# Mutating a minibinder against a prolyl-tRNA synthetase associated domain

The target, a prolyl-tRNA synthetase associated domain-containing protein from Pseudomonadota: MAENSQNCLVDGSAPATPADVQARLTHLGIEFETKEHPPMYTVADSQKFREGVPGGYSKNLFLRNKKGRMWLVTLLEDREVDLRKLGESIGAGRVSFASTTRLMQYLGVIPGSVTPLAVINDIRGQVTAVIDEDLLALSPVHFHPCVNTMTTSMQPSGLLAYMQYCNHDPALISADSFQGAENSD

The starting binder, 63 residues long: MKTYEEKLAELNKEYDEEMKKYVLGEEDADEPTEEEMKGAGKMYQKVLSKFQYRFQQLQKENQ

Folding the sequences together gives this model.
């Protein structure tokens, strides 16, 4: 049993580090700011860290279907998700959450670090990116740079340029296509 | 003493088991009902919340 199988991309190479993500952003001329923060014990700790910081935060779902197709779905943080509607709207049919093995192999991240910036690690182009269009209406947008102890902030156009350079042209979806029956927003 | 890789493997295993038990995990899971599909997003967030600090700690230790 090779220890590297828990820490390697699908081709056996090492996952991108935050420095690799930052170098990619710099190479593309994208303005960004990265902040390190301590491990946060509660939601309240996270909210305190970002008090007074404008912009959009996301939740990120890494999904697969029975045929083995994979989607990275980035939604506004507070969205309630009906996974059945989501799967239909993205053309996946029935979906389930990908295992930690797939998270590492295709996105190079562990649970809690899932981010659209992780498409840098999808070296075979096997993950379909999907983004909540309402997130892209906020400025700036905030994402983990493949580790959950840091947060990188950029303009939505920067995220899109980064993802396109990584050969991922995300599909945009609207809240009506995936949101659950939650009545109290 | 356990290495980072051993700790990560154990934590991943616990997380994957929770996902399979309470959420729509692994591709070999039973076919979910419509109600399970509708609720899976909330359950995912609950499971992730249970493990968030432990993954953060492990990641910090590896830096």
């Amino acid at each position: 049993m090779a220890e590297n199988s828990q820490n390697c991309l699908v081709d056996g190479s090492a996952p991108a580090t935050p420095a690799d993500v930052q170098a990619r952003l710099t190479h593309l001329g994208i303005e960004f700011e990265t902040k390190e923060h301590p491990p946060m014990y509660t939601v309240a700790d996270s909210q305190k860290f970002r008090e007074g910081v404008p912009g959009g935060y996301s939740k990120n779902l890494f999904l697969r279907n029975k045929k083995g197709r994979m989607w990275l779905v980035t939604l506004l943080e507070d969205r309630e998700v009906d996974l059945r509607k989501l799967g239909e709207s993205i053309g996946a049919g029935r979906v389930s959450f990908a295992s930690t093995t797939r998270l590492m192999q295709y996105l190079g991240v562990i649970p809690g670090s899932v981010t659209p910036l992780a498409v840098i690690n999808d070296i075979r182009g096997q993950v379909t990116a999907v983004i909540d269009e309402d997130l892209l209406a906020l400025s700036p947008v905030h994402f983990h740079p493949c580790v959950n102890t840091m947060t990188t902030s950029m303009q939505p156009s920067g995220l899109l340029a980064y993802m396109q350079y990584c050969n991922h042209d995300p599909a945009l979806i609207s809240a009506d296509s995936f949101q659950g029956a939650e009545n109290s927003d | 003493m356990k290495t980072y890789e051993e700790k990560l493997a154990e934590l991943n295993k616990e997380y994957d088991e929770e996902m399979k038990k309470y959420v729509l995990g692994e591709e070999d899971a039973d076919e979910p009902t419509e109600e399970e599909m509708k609720g899976a997003g909330k359950m995912y967030q609950k499971v992730l919340s249970k493990f968030q600090y432990r993954f953060q700690q492990l990641q910090k230790e590896n830096q």

The binder's first helix lay against target Q6, T100 and I110. Its long central loop ran past target L83, R84 and R94 to S99, and its second helix reached target P39 to Y41, P111 and V147 to T149.

All structures and binding effects here were computed, and none was measured. Each step mutated the binder and compared it with the reference, the best design up to that point.

## 1. E5Q + Y44F + L48R + Q59R

This set was predicted to weaken binding greatly, and gave no reliable pose. In the starting design, binder L48 lay against target P111 and Q59 against target I110 and V147. Arginines may have suited that nonpolar surface poorly, although Y44F also removed the hydroxyl that bonded to the target's N60 backbone.

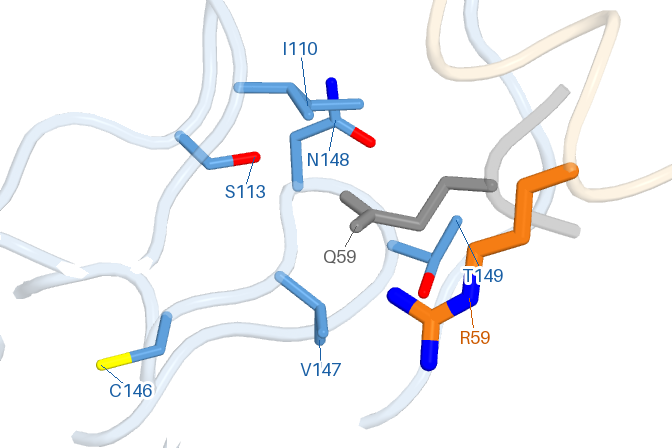
Q59R laid onto the earlier pose near target I110, S113 and V147, with the old side chain gray, the new one orange and target residues blue. In every panel, a dashed line is a polar contact in that particular model; only those that persist from model to model count as bonds in the text.

## 2. L48R + Q63R

Predicted binding weakened with these arginines. Binder R48 left target P111 and only grazed G112, while R63 gave up the hydrogen bond to target T149. Neither charge found a firm partner, which may explain the decline.

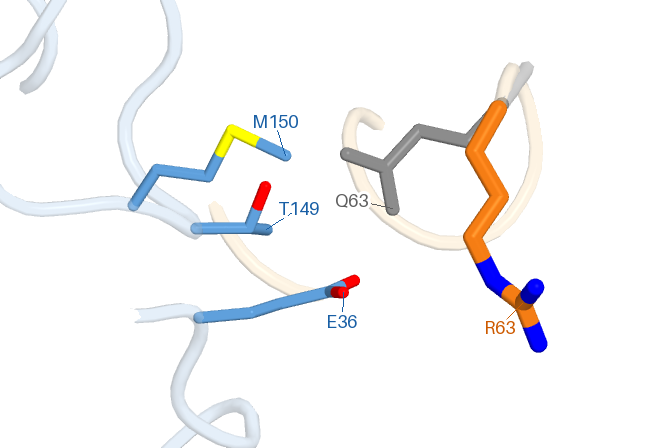
Q63R with target E36, T149 and M150.

## 3. E27D + K38R + L48I + Q57V

These mutations left predicted binding about unchanged, so the reference stayed. Binder R38 still touched target D82 and V57 still touched target P39, but I48 slipped off target P111. A new salt bridge from binder E26 to target R64 may have offset the loss of one from binder E31 to target K66.

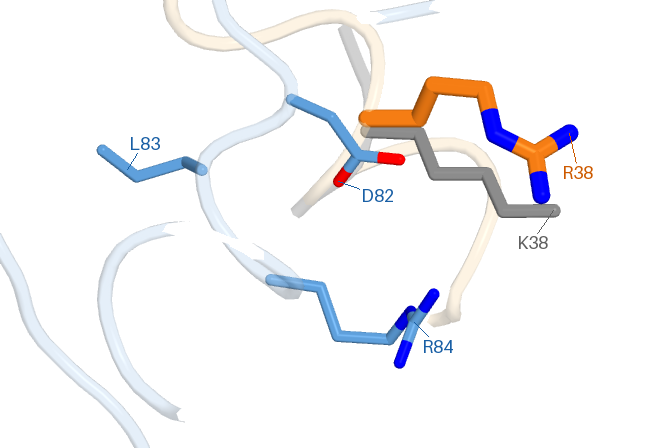
K38R with target D82, L83 and R84.

## 4. Y15F + M37L

This pair was predicted to strengthen binding and became the reference. Binder F15 stayed on target T100 and P111, so the hydroxyl appeared dispensable. L37 lost target V95 but kept L83, R84 and R94. Binder E26 also gained a salt bridge to target R64 and a backbone hydrogen bond to target F97. The two changes may have helped seat the loop, but neither was tested alone.

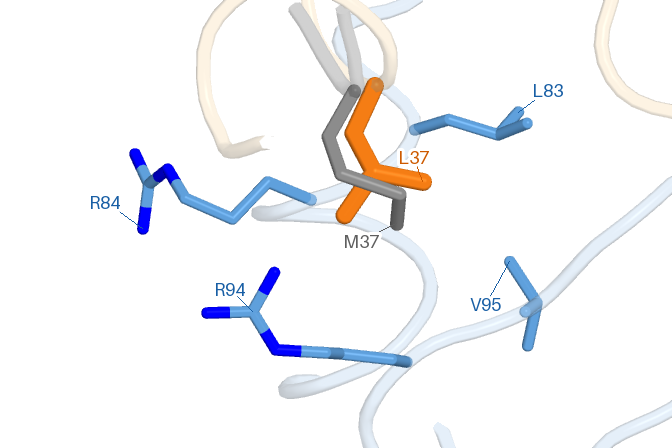
M37L with target L83, R84, R94 and V95.

## 5. L8M + E31S + P32V + E34K

A large weakening of binding was predicted. Binder S31 lost the salt bridge to target K66, which the current reference had, and K34 replaced the one to target R84 with like charges side by side. Binder E26 also lost its hydrogen bond to target S99. This basic stretch of the target seemed to prefer an acidic loop.

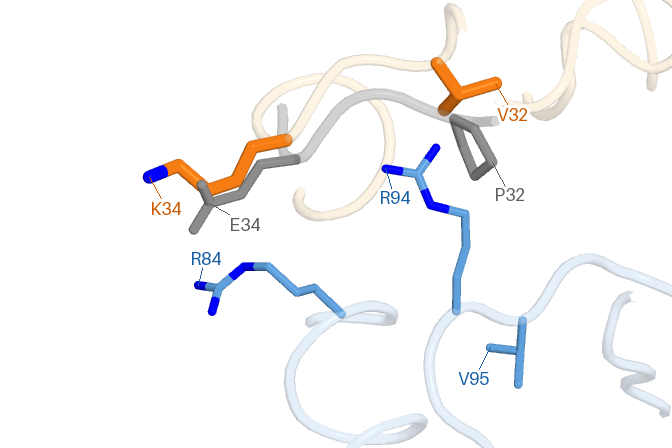
E34K and P32V with target R84, R94 and V95.

## 6. V23L + A40L

The two leucines were predicted to weaken binding. Binder L40 did pack against target L83, S96 and F97, and L23 made a backbone hydrogen bond to target S96. However, L23 left target F97, as did the backbone bond from binder E26. The added bulk may have displaced the loop.

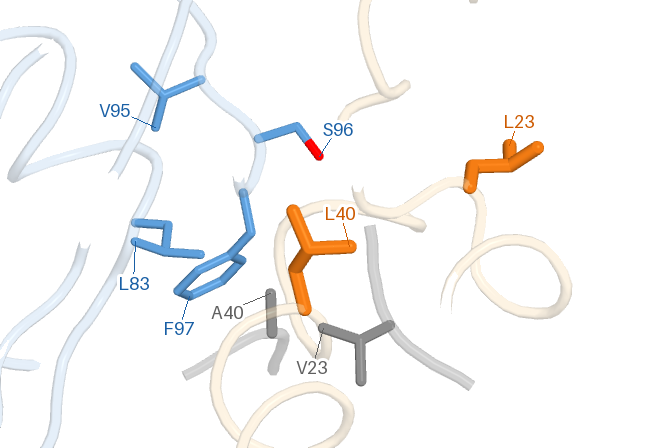
A40L and V23L with target L83, V95, S96 and F97.

## 7. Y44F + Q52I

Here too, predicted binding weakened. Binder F44 kept the tyrosine's packing on target L61 and F97. In the reference, binder Q52 hydrogen-bonded to target S46 and the backbones of M40 and T42. Isoleucine's side chain cannot make such bonds and touched target G112 instead, making it the likelier cause.

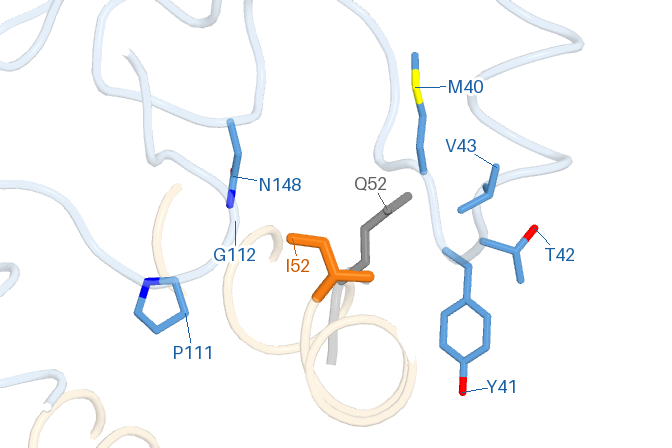
Q52I with target M40, T42, V43 and G112.

## 8. V23Q + L24P + D28S + Y53F

Together these were predicted to strengthen binding, and all were carried forward. Binder Q23 packed on target S96 and F97 and hydrogen-bonded to the F97 backbone, while the backbone of P24 bonded to target R64. S28 made no lasting contact, and F53 kept target P39 and Y41 but not M40.

Binder E34 gained a salt bridge to target R94, although E26 and L37 lost backbone bonds to the target. Proline may have stiffened the loop in a useful shape, but the credit belonged to the group.

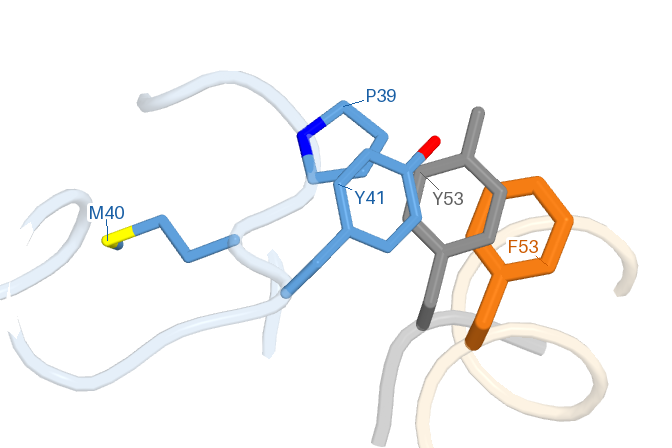
Y53F with target P39, M40 and Y41.

## 9. Y4M + E26R + P32D + F53L

The prediction was for much weaker binding. Binder E26 had formed salt bridges with target R64 and R102 and hydrogen bonds with target S99. R26 held none of them, probably repelled by those arginines. Binder D32 also let go of target R94, and L53 of target P39.

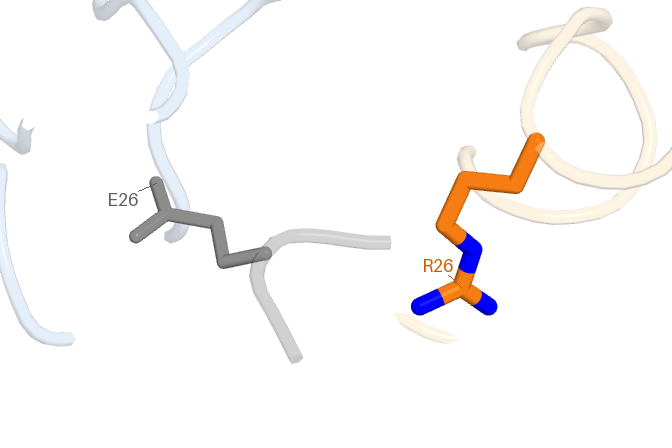
E26R with the old binder laid onto the new pose, and no target residue close enough to draw.

## 10. L8M + P32M + L37V + L48Y

This combination was predicted to weaken binding sharply. Binder M8 lost target Q6, and M32 shifted its packing from target R94 to S96, while V37 and Y48 kept their partners. Such modest contact changes did not explain the size of the effect.

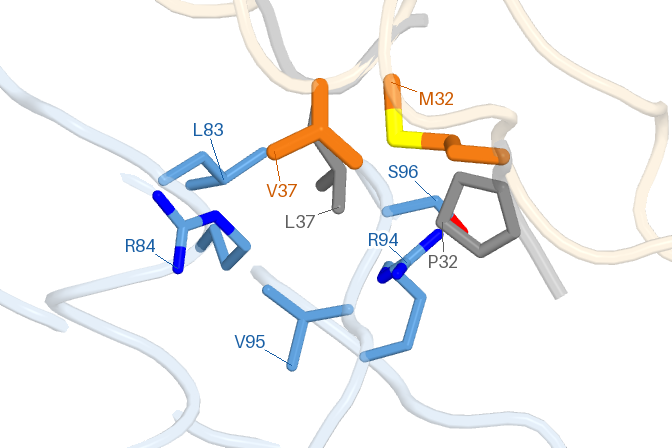
L37V and P32M with target L83, R84, R94 and S96.

## 11. P32Q + K42T + Y44H + F53D

Binding was predicted to weaken. Binder D53 lost target P39 and scarcely reached Y41, plausibly because a short, charged side chain cannot cover those rings. Q32 kept its backbone bond to target R94 but stopped packing there, while H44 stayed on target F97.

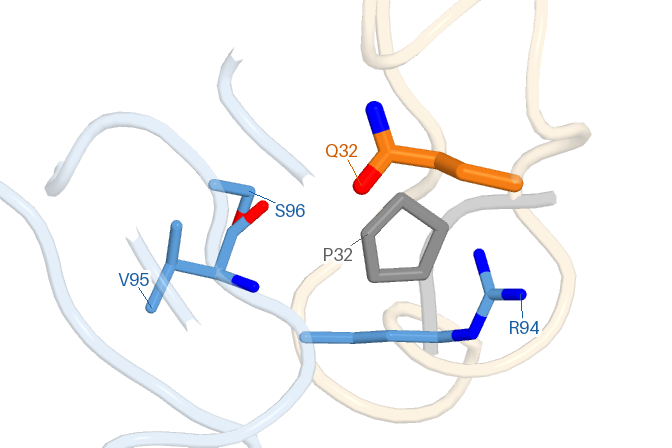
P32Q with target R94, V95 and S96.

## 12. E26L + E31K + Q56Y + K60M

These mutations weakened predicted binding markedly, and the pose shifted. Binder L26 touched a broad patch including target R64 and K66, but could form no salt bridges. K31 left target K66, Y56 lost the hydrogen bonds to the target's M40 and N148 backbones, and M60 disengaged. Nonpolar contact apparently could not replace these polar pairings.

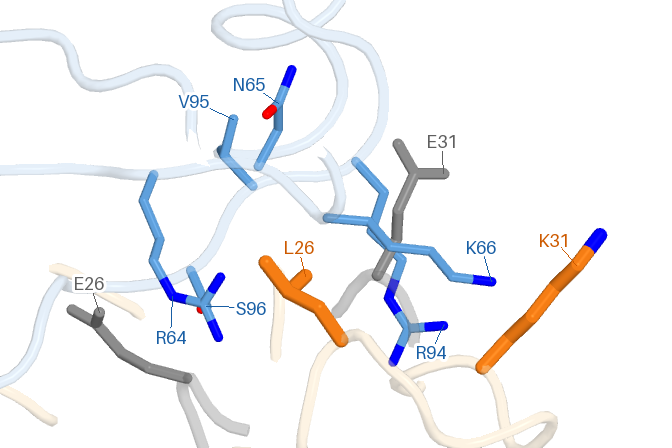
E26L and E31K, with the old binder laid onto the new pose, near target R64, K66 and R94.

## 13. D16E + E31S + T33S + F55D

Far weaker binding was predicted, with no trustworthy pose to inspect. Binder D16 had hydrogen-bonded to the side chain and backbone of target T100, a fit that glutamate's extra length might spoil. F55D also put a charge where a ring had covered target I110 and P111.

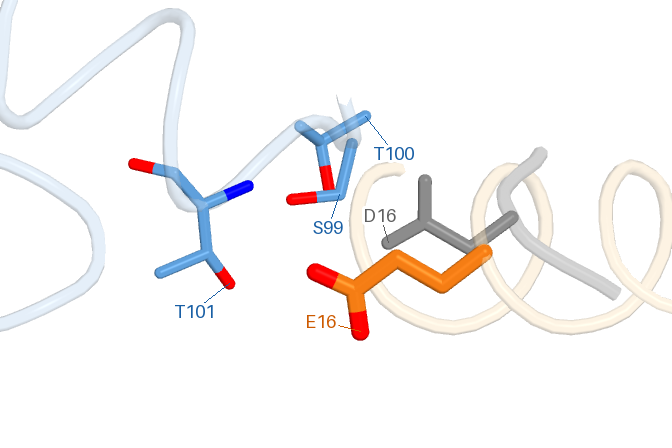
D16E laid onto the earlier pose near target S99, T100 and T101.

## 14. A40H + F55H

The histidines were predicted to weaken binding. Binder H40 added packing on target F97 and a hydrogen bond to the V95 backbone, but binder L37 lost target L83, suggesting crowding. H55 stayed on target I110 and P111, where a more polar ring may have been less suitable.

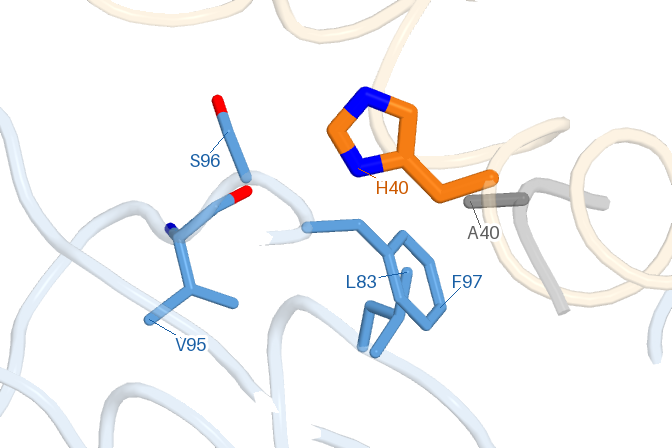
A40H with target L83, V95, S96 and F97.

## 15. D16E + E26Q + F55M + K60R

Although chemically mild, these swaps were predicted to weaken binding severely, and the pose was too uncertain to read. E26Q removed the charge that had paired with target R64 and R102. D16E and F55M may also have disturbed contacts with target T100 and I110.

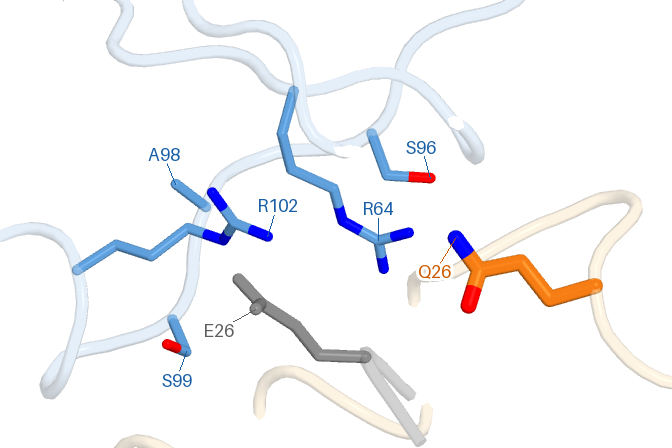
E26Q laid onto the earlier pose near target R64, S99 and R102.

## 16. T33P + L37Q + Q57R + Q63N

Weaker binding was the prediction for this set. Binder Q37 gained hydrogen bonds to the target's L83 and V95 backbones but stopped packing on L83. The shorter N63 lost its bond to target T149. The new polar contacts apparently did not repay those losses.

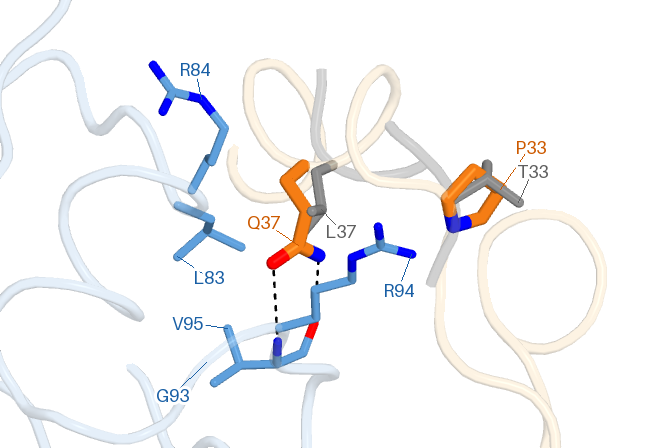
L37Q and T33P with target L83, R84, R94 and V95.

## 17. N12F + Q23S + A40G + F53Y

This variant moved on the target and was predicted to bind more weakly. Binder F12 traded a hydrogen bond to target Q6 for packing on I110, and neighbouring L8 and A9 lost their target contacts. S23, G40 and Y53 only brushed the target, so the loosening was spread across the interface.

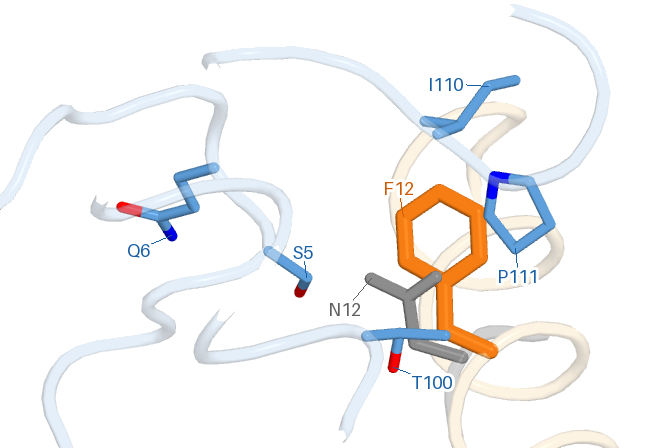
N12F with target Q6, T100 and I110.

## What the predictions favor

The best design came from step 8 and carried Y15F + V23Q + L24P + D28S + M37L + Y53F. It was predicted to bind much more strongly than the start, with a confidently modelled interface.

Its sequence: MKTYEEKLAELNKEFDEEMKKYQPGEESADEPTEEELKGAGKMYQKVLSKFQFRFQQLQKENQ

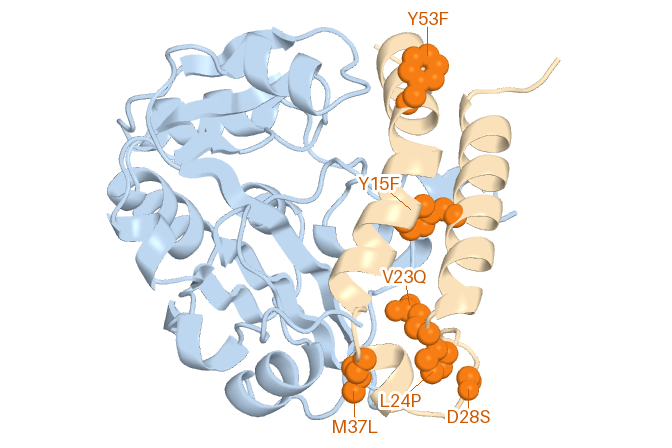
The final complex, with the target pale blue, the binder pale orange and side chains that differ from the start as orange spheres.

Because mutations always came in groups, the preferences at single positions are inferences. The predictions favor an acidic binder loop, with E26 meeting target R64 and R102, E34 meeting target R84 and R94, and E31 beside target K66. Binder Q23, P24 and P32 supply hydrogen bonds that appear to hold this loop in place.

They also favor nonpolar binder side chains of fitting size: F15, L48 and F55 around target P111, F53 on target P39 and Y41, and L37 with a small A40 on target L83. Polar side chains of the right reach suit binder N12 at target Q6, D16 at target T100, Q56 at the target's M40 and N148 backbones, and Q63 at target T149.

The changes to avoid, on these predictions, are removing or reversing the loop's charges at 26, 31 and 34, placing charges on the nonpolar patches, enlarging binder position 40, and replacing P32.